Biochemist: The starting design is a 63-residue minibinder: SDEEEEFKRKSLKVAKRFLEMAKRLLDIAEKFAGIDEDFPRKLTSIAILTIVSAIAITKKALN

Its target is a peroxiredoxin family protein from Candidatus Hakubella thermalkaliphila: MKEKMTIIVFSGDMDKAMASFILATSAAAAGMDVTMFFTFWGLNVLKRNEGGIQSRGIMRKMLNWMNRGGSRRLPLSKFDMVGMGRWMMKKLMKESKMPTVDELITMAKEMGVRLVACTTTMGVMGLSKDAFIPEVDSFAGASAYLGEAKEGRVNLFI

This is the structural model for those sequences.
């Protein structure tokens, strides 16, 4: 039987999301059964990059616009552009072909990593399943995660 | 078995892609050196993780 790894992805920061996918994919390549559970700000990793804001009500739409997310919109932790615009930053990163979270999601899915979005946090944010990429394998609450983690040999919180 | 060989091939492909990603991250970190202290450090840390992971995957696939 394959040993199980679970990873809670709590952070929506690009560097932490990349690290979590690299670890998950590496564990899957080592023959482990891997599940990633995205909750709170980690849900931003799995939100669609295209499409409009999926929330009801003006206030919720403004909050979700401010925290829109998507694999191409994830902030790099605590990065502060002194004297340089965000546009200039994006241009330089594009010209250098910055590795994307999208590439890592694809690699993880190819190795059989399961991606699970937290329904509790979705409810708080007013997000529907339509807000998320099709690569999400399931939508579940914390009790489902704990059931898997109980069997996990390695359980990580990022 | 054929399944075992396929898995090894997929694993080595992942290792190769991790090394390619590491190079791209380090190229960007070099460009931002001196502009910000934190951004290049984060990119370098991710690059190190991908390199270490690629080595581990490759060692496993060859045994």
């Amino acid at each position: 039987m394959k040993e199980k790894m679970t990873i809670i992805v709590f952070s929506g920061d690009m560097d932490k999301a990349m690290a979590s996918f690299i670890l998950a994919t590496s564990a899957a390549a080592a023959g482990m059964d891997v599940t990633m559970f995205f909750t709170f700000w980690g849900l931003n990793v799995l939100k669609r990059n295209e499409g409009g804001i999926q929330s009801r009500g003006i206030m919720r739409k403004m909050l979700n616009w401010m925290n829109r997310g998507g694999s191409r919109r994830l902030p790099l932790s605590k990065f502060d552009m002194v004297g340089m615009g965000r546009w200039m930053m994006k241009k330089l990163m594009k010209e250098s072909k910055m590795p994307t979270v999208d590439e890592l999601i694809t690699m993880a899915k190819e190795m059989g990593v399961r991606l699970v979005a937290c329904t509790t946090t979705m409810g708080v944010m007013g997000l529907s399943k339509d807000a998320f990429i099709p690569e999400v394998d399931s939508f579940a609450g914390a009790s489902a995660y704990l059931g898997e983690a109980k069997e996990g040999r390695v359980n990580l919180f990022i | 078995s054929d399944e075992e060989e396929e898995f090894k091939r997929k694993s080595l492909k992942v290792a190769k892609r991790f090394l390619e990603m590491a190079k791209r991250l380090l190229d960007i970190a070099e460009k931002f050196a001196g502009i910000d202290e934190d951004f290049p450090r984060k990119l370098t840390s991710i690059a190190i993780l991908t390199i270490v992971s690629a080595i581990a995957i490759t060692k496993k696939a060859l045994n």

How do they sit together?

Structural biologist: All the structures and outcomes we discuss are computed, and none is measured. The binder lays two helices on a methionine-rich surface. Helix 1 runs past target M111, M107, P99 and M98, while helix 2 follows the target helix from D15 to A30. Each mutant is built on and compared with the best design so far, which we call the reference.

Biochemist: Take K10Y+F32Q. Binder K10 hydrogen-bonds to the target's E110 backbone and touches its M111, while F32 rests against target M89 and L92.

Structural biologist: Predicted binding is reduced. Y10 keeps target M111 but loses the hydrogen bond, and Q32 touches only target L92. A polar amide probably suits that greasy patch less well, though either change could be responsible.

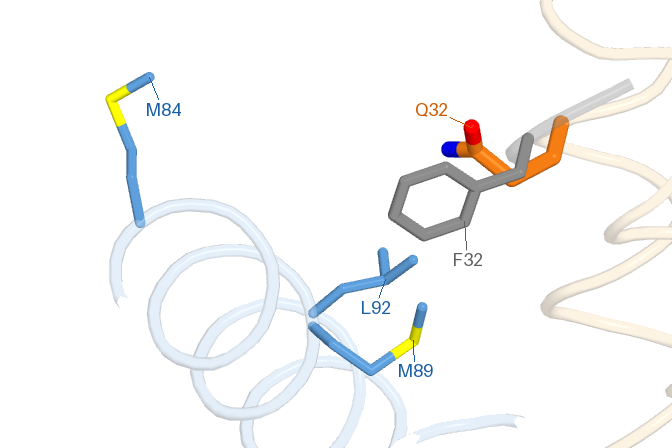
F32Q beside target M84, M89 and L92, with the old side chain gray, the new one orange and target residues blue. These views use one predicted model apiece and draw its polar contacts as dashes; some don't hold up in repeat predictions, and the text doesn't count them.

Biochemist: What about K13G? That lysine has no lasting contact with the target.

Structural biologist: Predicted binding is essentially unchanged, so the reference stays. Glycine makes no steady contact either, and its tendency to loosen helices carries no evident cost here.

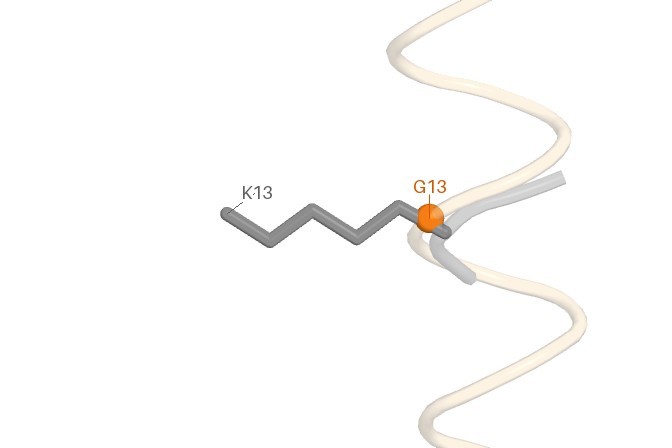
K13G, with no target residue near enough to draw.

Biochemist: And K60Y, where the lysine lies against target A30?

Structural biologist: The modelled interaction gets stronger, and this becomes the reference. Y60 still touches target A30 and adds a hydrogen bond to its backbone, while binder S11 meets target A29. Tyrosine plausibly suits this spot because small alanines leave both nonpolar surface and backbone accessible.

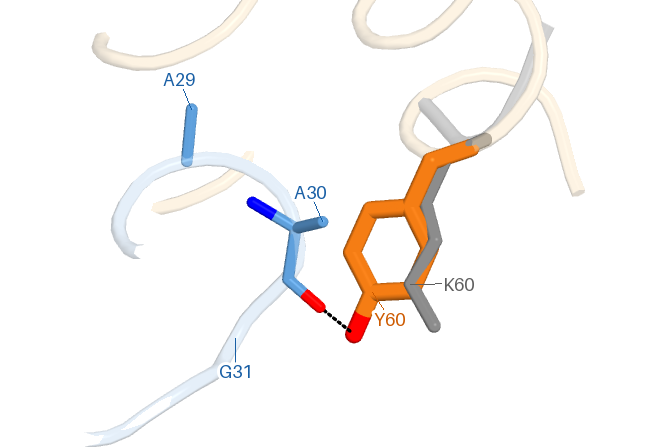
K60Y beside target A29, A30 and G31.

Biochemist: Next is L25H+D36P. L25 sits against target M98 and P99, and D36, in the binder's loop, touches target F79.

Structural biologist: That gives a large predicted loss. H25 trades target M98 for M18, P36 has no steady partner, and binder R24 loses its hydrogen bond to the target's K97 backbone. A polar ring among methionines may be costly, as may a stiffened loop, but the two effects cannot be separated.

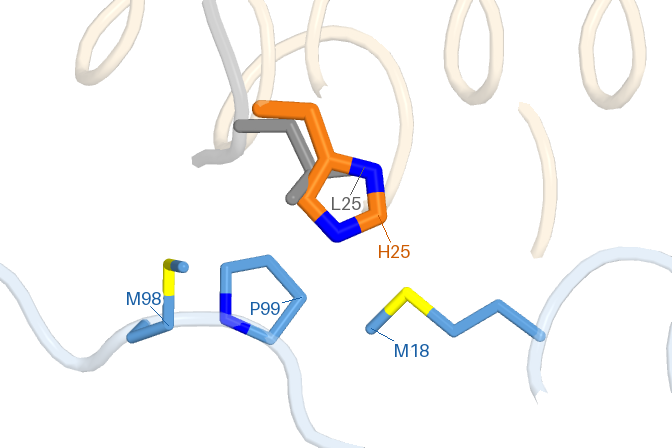
L25H beside target M18, M98 and P99.

Biochemist: How does F7H+F32M fare? F7 touches target A29, G31 and M111, and F32 touches target M89 and L92.

Structural biologist: Predicted binding holds about level, and neither change is kept. H7 gives up target G31 and M111 but hydrogen-bonds to the backbone of target A28 and A29, perhaps offsetting that loss. M32 keeps both of the phenylalanine's partners, suggesting that another hydrophobic side chain can serve there.

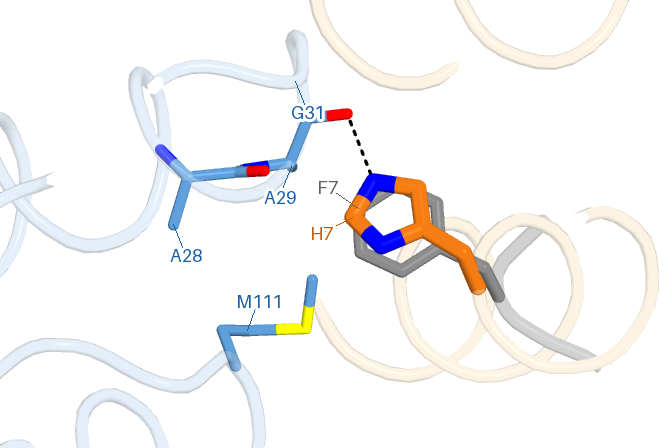
F7H beside target A28, A29, G31 and M111.

Biochemist: F18Y adds a hydroxyl to a ring lying against target I22, T25 and M107. What follows?

Structural biologist: The modelled interaction gets weaker. Y18 keeps target I22 and M107 and hydrogen-bonds to target T25, but binder K10 loses its contacts and F7 leaves target G31. Accommodating the hydroxyl may shift helix 1, so an added hydrogen bond need not pay for itself.

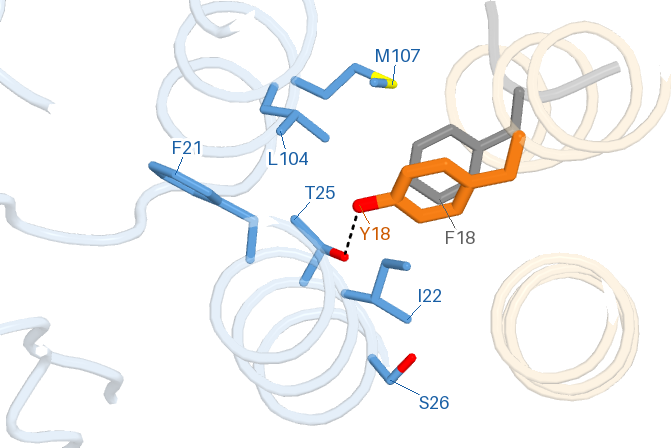
F18Y among target F21, I22, T25, S26, L104 and M107.

Biochemist: What of I28T? The isoleucine touches target M93, S96 and M98.

Structural biologist: It is expected to enhance affinity, and joins K60Y in the reference. T28 stays against target S96 and M98 and hydrogen-bonds to that serine, taking over from binder K31. Threonine's methyl and hydroxyl seem to match this partly greasy, partly polar spot.

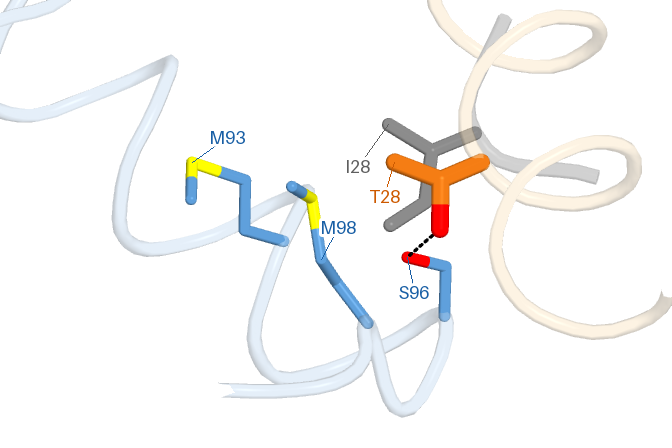
I28T beside target M93, S96 and M98.

Biochemist: Now R24F+I57L. R24 forms a salt bridge with target E103, hydrogen-bonds to the target's K97 backbone and touches its P99. I57 rests on target S26 and A29.

Structural biologist: Predicted binding is greatly reduced, and the binder cannot be placed reliably, so there are no new contacts to read. Phenylalanine can make neither of arginine's polar links, a likely cause, although leucine's different branching may also matter.

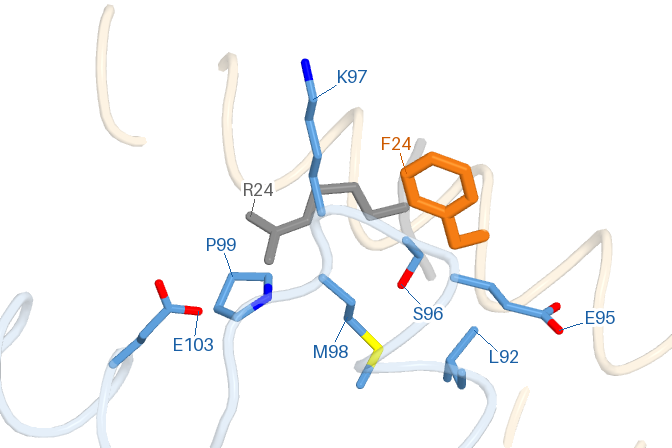
R24F with nearby target residues, including K97, P99 and E103.

Biochemist: And F18V+K42I? F18 covers target I22, T25 and M107, while K42 forms a salt bridge with target D15.

Structural biologist: The predicted loss is large, again without a trustworthy arrangement of the complex. Shrinking a central hydrophobic side chain while removing a charge pair probably undermines the hold of both helices.

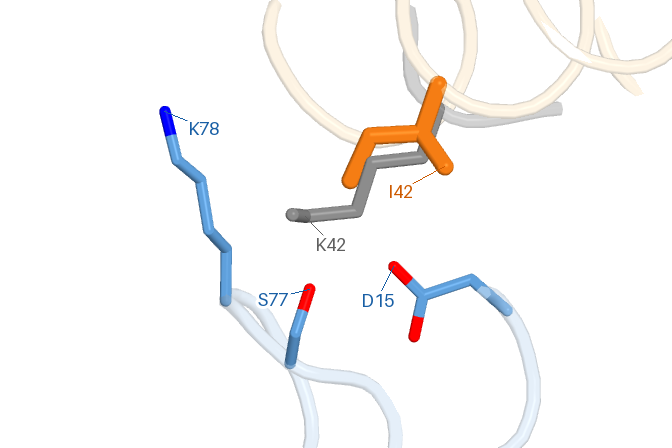
K42I beside target D15, S77 and K78.

Biochemist: Consider R17I+Y60V. R17 touches target M107 and pairs with target E110, and Y60 rests on target A30, bonding to its backbone.

Structural biologist: This mutant is expected to reduce affinity. I17 still touches target M107, and V60 target A30, but the salt bridge and hydrogen bond are gone. Nonpolar contact alone seems not to replace them, though each change's share is unknown.

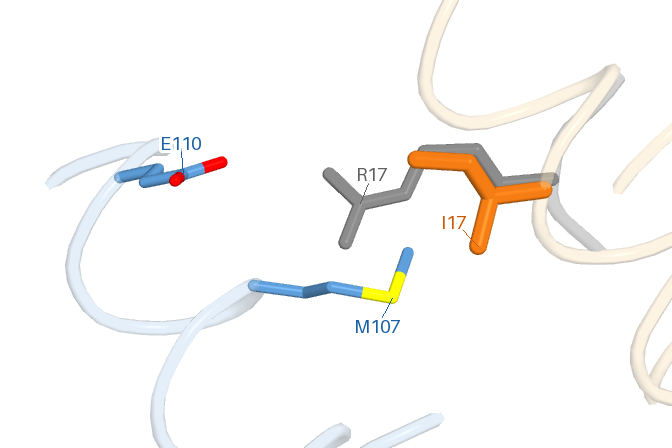
R17I beside target M107 and E110.

Biochemist: What does K42N do, at the lysine paired with target D15?

Structural biologist: Predicted binding is reduced. N42 only grazes target D15, S77 and K78. Being short and neutral, asparagine presumably cannot stand in for a long, positive side chain next to the aspartate.

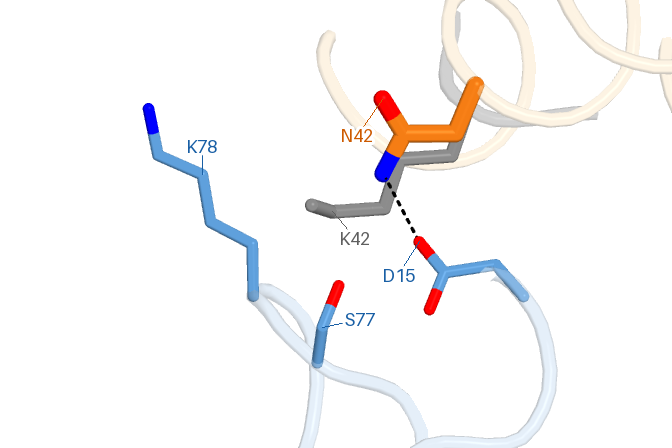
K42N beside target D15, S77 and K78.

Biochemist: And F7H alone, replacing the ring against target A29, G31 and M111?

Structural biologist: The modelled interaction is about as strong as before, and F7 stays. H7 again bonds to the backbone of target A28 and A29, while binder K10 loses its bond to target E110. The new polar links appear to balance what is given up.

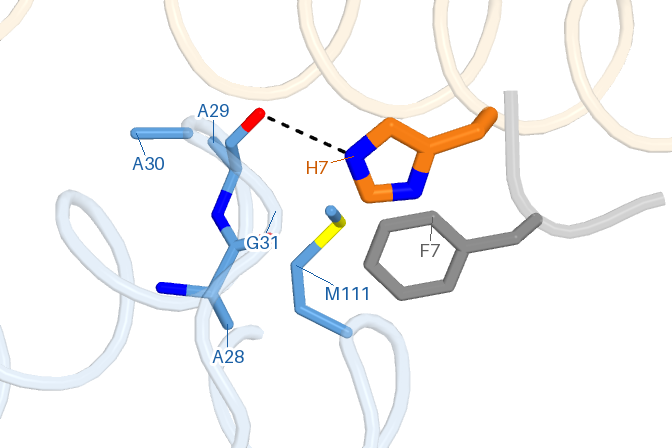
F7H beside target A28, A29, A30, G31 and M111.

Biochemist: How about I46S? That isoleucine lies against target D15 and M18.

Structural biologist: Predicted binding falls sharply. S46 hardly reaches either residue, and binder F39 leaves target M89 and M93, meeting target W65 instead. A small polar side chain probably leaves a gap that unsettles the packing at the start of helix 2.

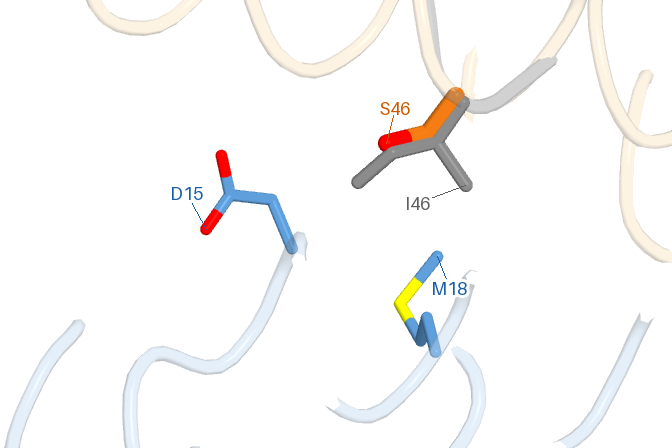
I46S beside target D15 and M18, with the old binder laid onto the new pose.

Biochemist: Then F18A, at the ring touching target I22, T25 and M107?

Structural biologist: It brings a predicted loss. A18 makes no lasting target contact, probably because it is too short. Since tyrosine also falls behind, the site seems to prefer both the bulk and the nonpolar character of phenylalanine.

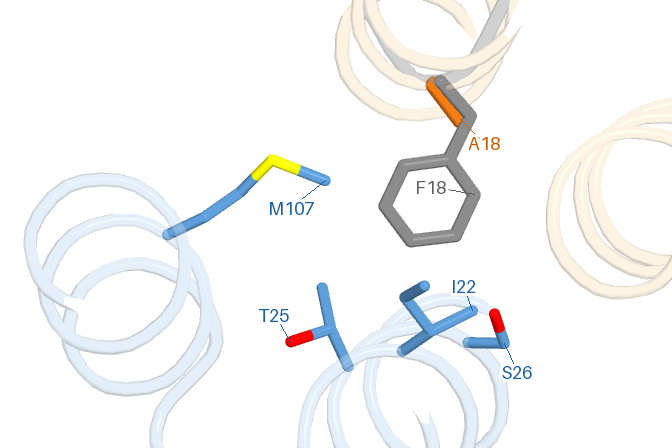
F18A beside target I22, T25, S26 and M107.

Biochemist: What happens with V14N? The valine sits against target T25 and M111.

Structural biologist: The modelled interaction gets much weaker. N14 touches target M107 and M111, and binder F7 loses target G31. Those modest shifts hardly explain the size of the drop. Perhaps the amide sheds water between methionines without finding a hydrogen-bond partner.

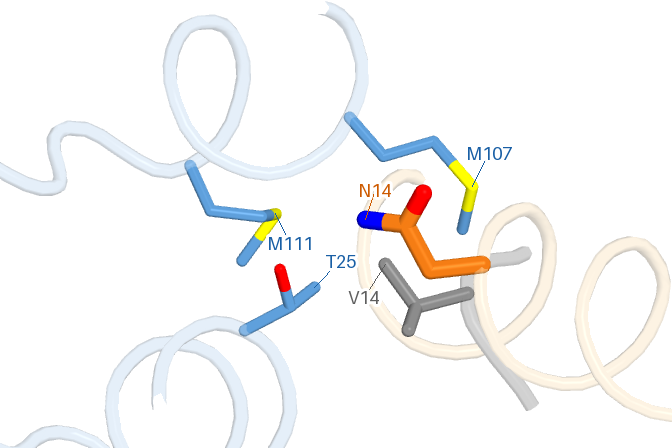
V14N beside target T25, M107 and M111.

Biochemist: Next is L25F+K31Q. L25 touches target M98 and P99, and K31 leans on target S96.

Structural biologist: Predicted binding is improved, and both changes enter the reference. F25 keeps target M98 and P99 and also reaches target M18, while Q31 only brushes target S96. The larger hydrophobic ring may fill the space between the methionines, but no mutant isolates its contribution.

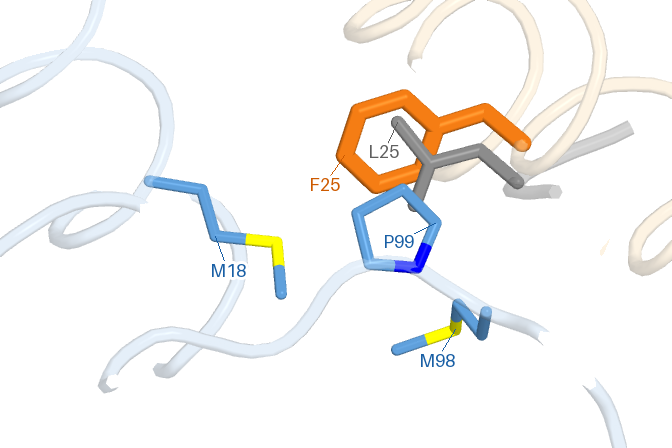
L25F beside target M18, M98 and P99.

Biochemist: What about R24Y? The arginine still engages the target's K97 backbone, P99 and E103.

Structural biologist: It is expected to reduce affinity greatly. Y24 lies against target K97 and P99, with neither the salt bridge nor the hydrogen bond. As with the mutant containing R24F, an aromatic ring seems a poor substitute for arginine's charged, hydrogen-bonding tip.

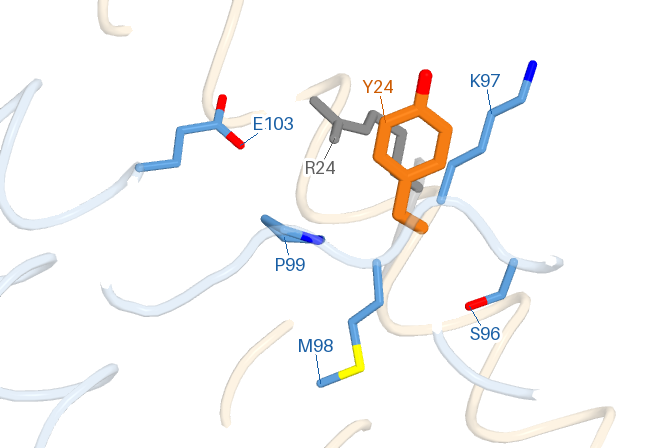
R24Y beside target S96, K97, M98, P99 and E103.

Biochemist: And T28I+T44I? In this reference T28 touches only target M98, and T44 has no steady target partner.

Structural biologist: There is a large predicted loss. I28 touches target S96 and M98, I44 still has no partner, and binder K42 swaps a bond to the target's L76 backbone for the salt bridge with its D15. These contacts do not explain the result. Reversing I28T may contribute, but so may T44I.

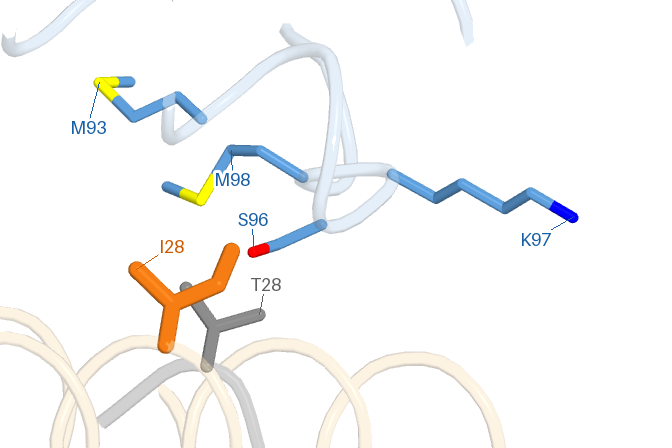
T28I beside target M93, S96, K97 and M98.

Biochemist: Which design comes out best overall?

Structural biologist: The one carrying L25F+I28T+K31Q+K60Y. Its predicted binding is much improved over the start, and its interface is modelled with confidence. Its sequence is: SDEEEEFKRKSLKVAKRFLEMAKRFLDTAEQFAGIDEDFPRKLTSIAILTIVSAIAITKYALN

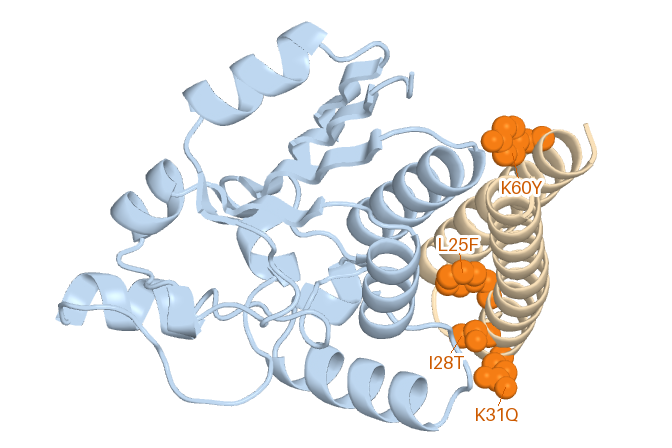
The whole final complex, with the target pale blue, the binder pale orange and side chains that differ from the start as orange spheres.

Biochemist: So what does this target want from a binder?

Structural biologist: The predictions favor a hydrophobic middle: binder V14 against target M111, F18 against target I22, T25 and M107, I46 against target M18, and probably F25 spanning target M18, M98 and P99. Binder M21, F39, L43 and L49 extend that surface, though no mutant tests them.

Around it, they favor long, positive side chains near acidic residues: most clearly binder R24 at target E103, then K42 near target D15 and L76, and less certainly R17 at target E110. They also prefer threonine at binder position 28 and tyrosine at 60, although the hydrogen bonds these first make are absent from the final model. Binder position 7 tolerates histidine, and position 13 glycine.

They disfavor shrinking the central hydrophobic side chains or making them polar, even with one added hydroxyl, and replacing the salt-bridging residues with neutral ones.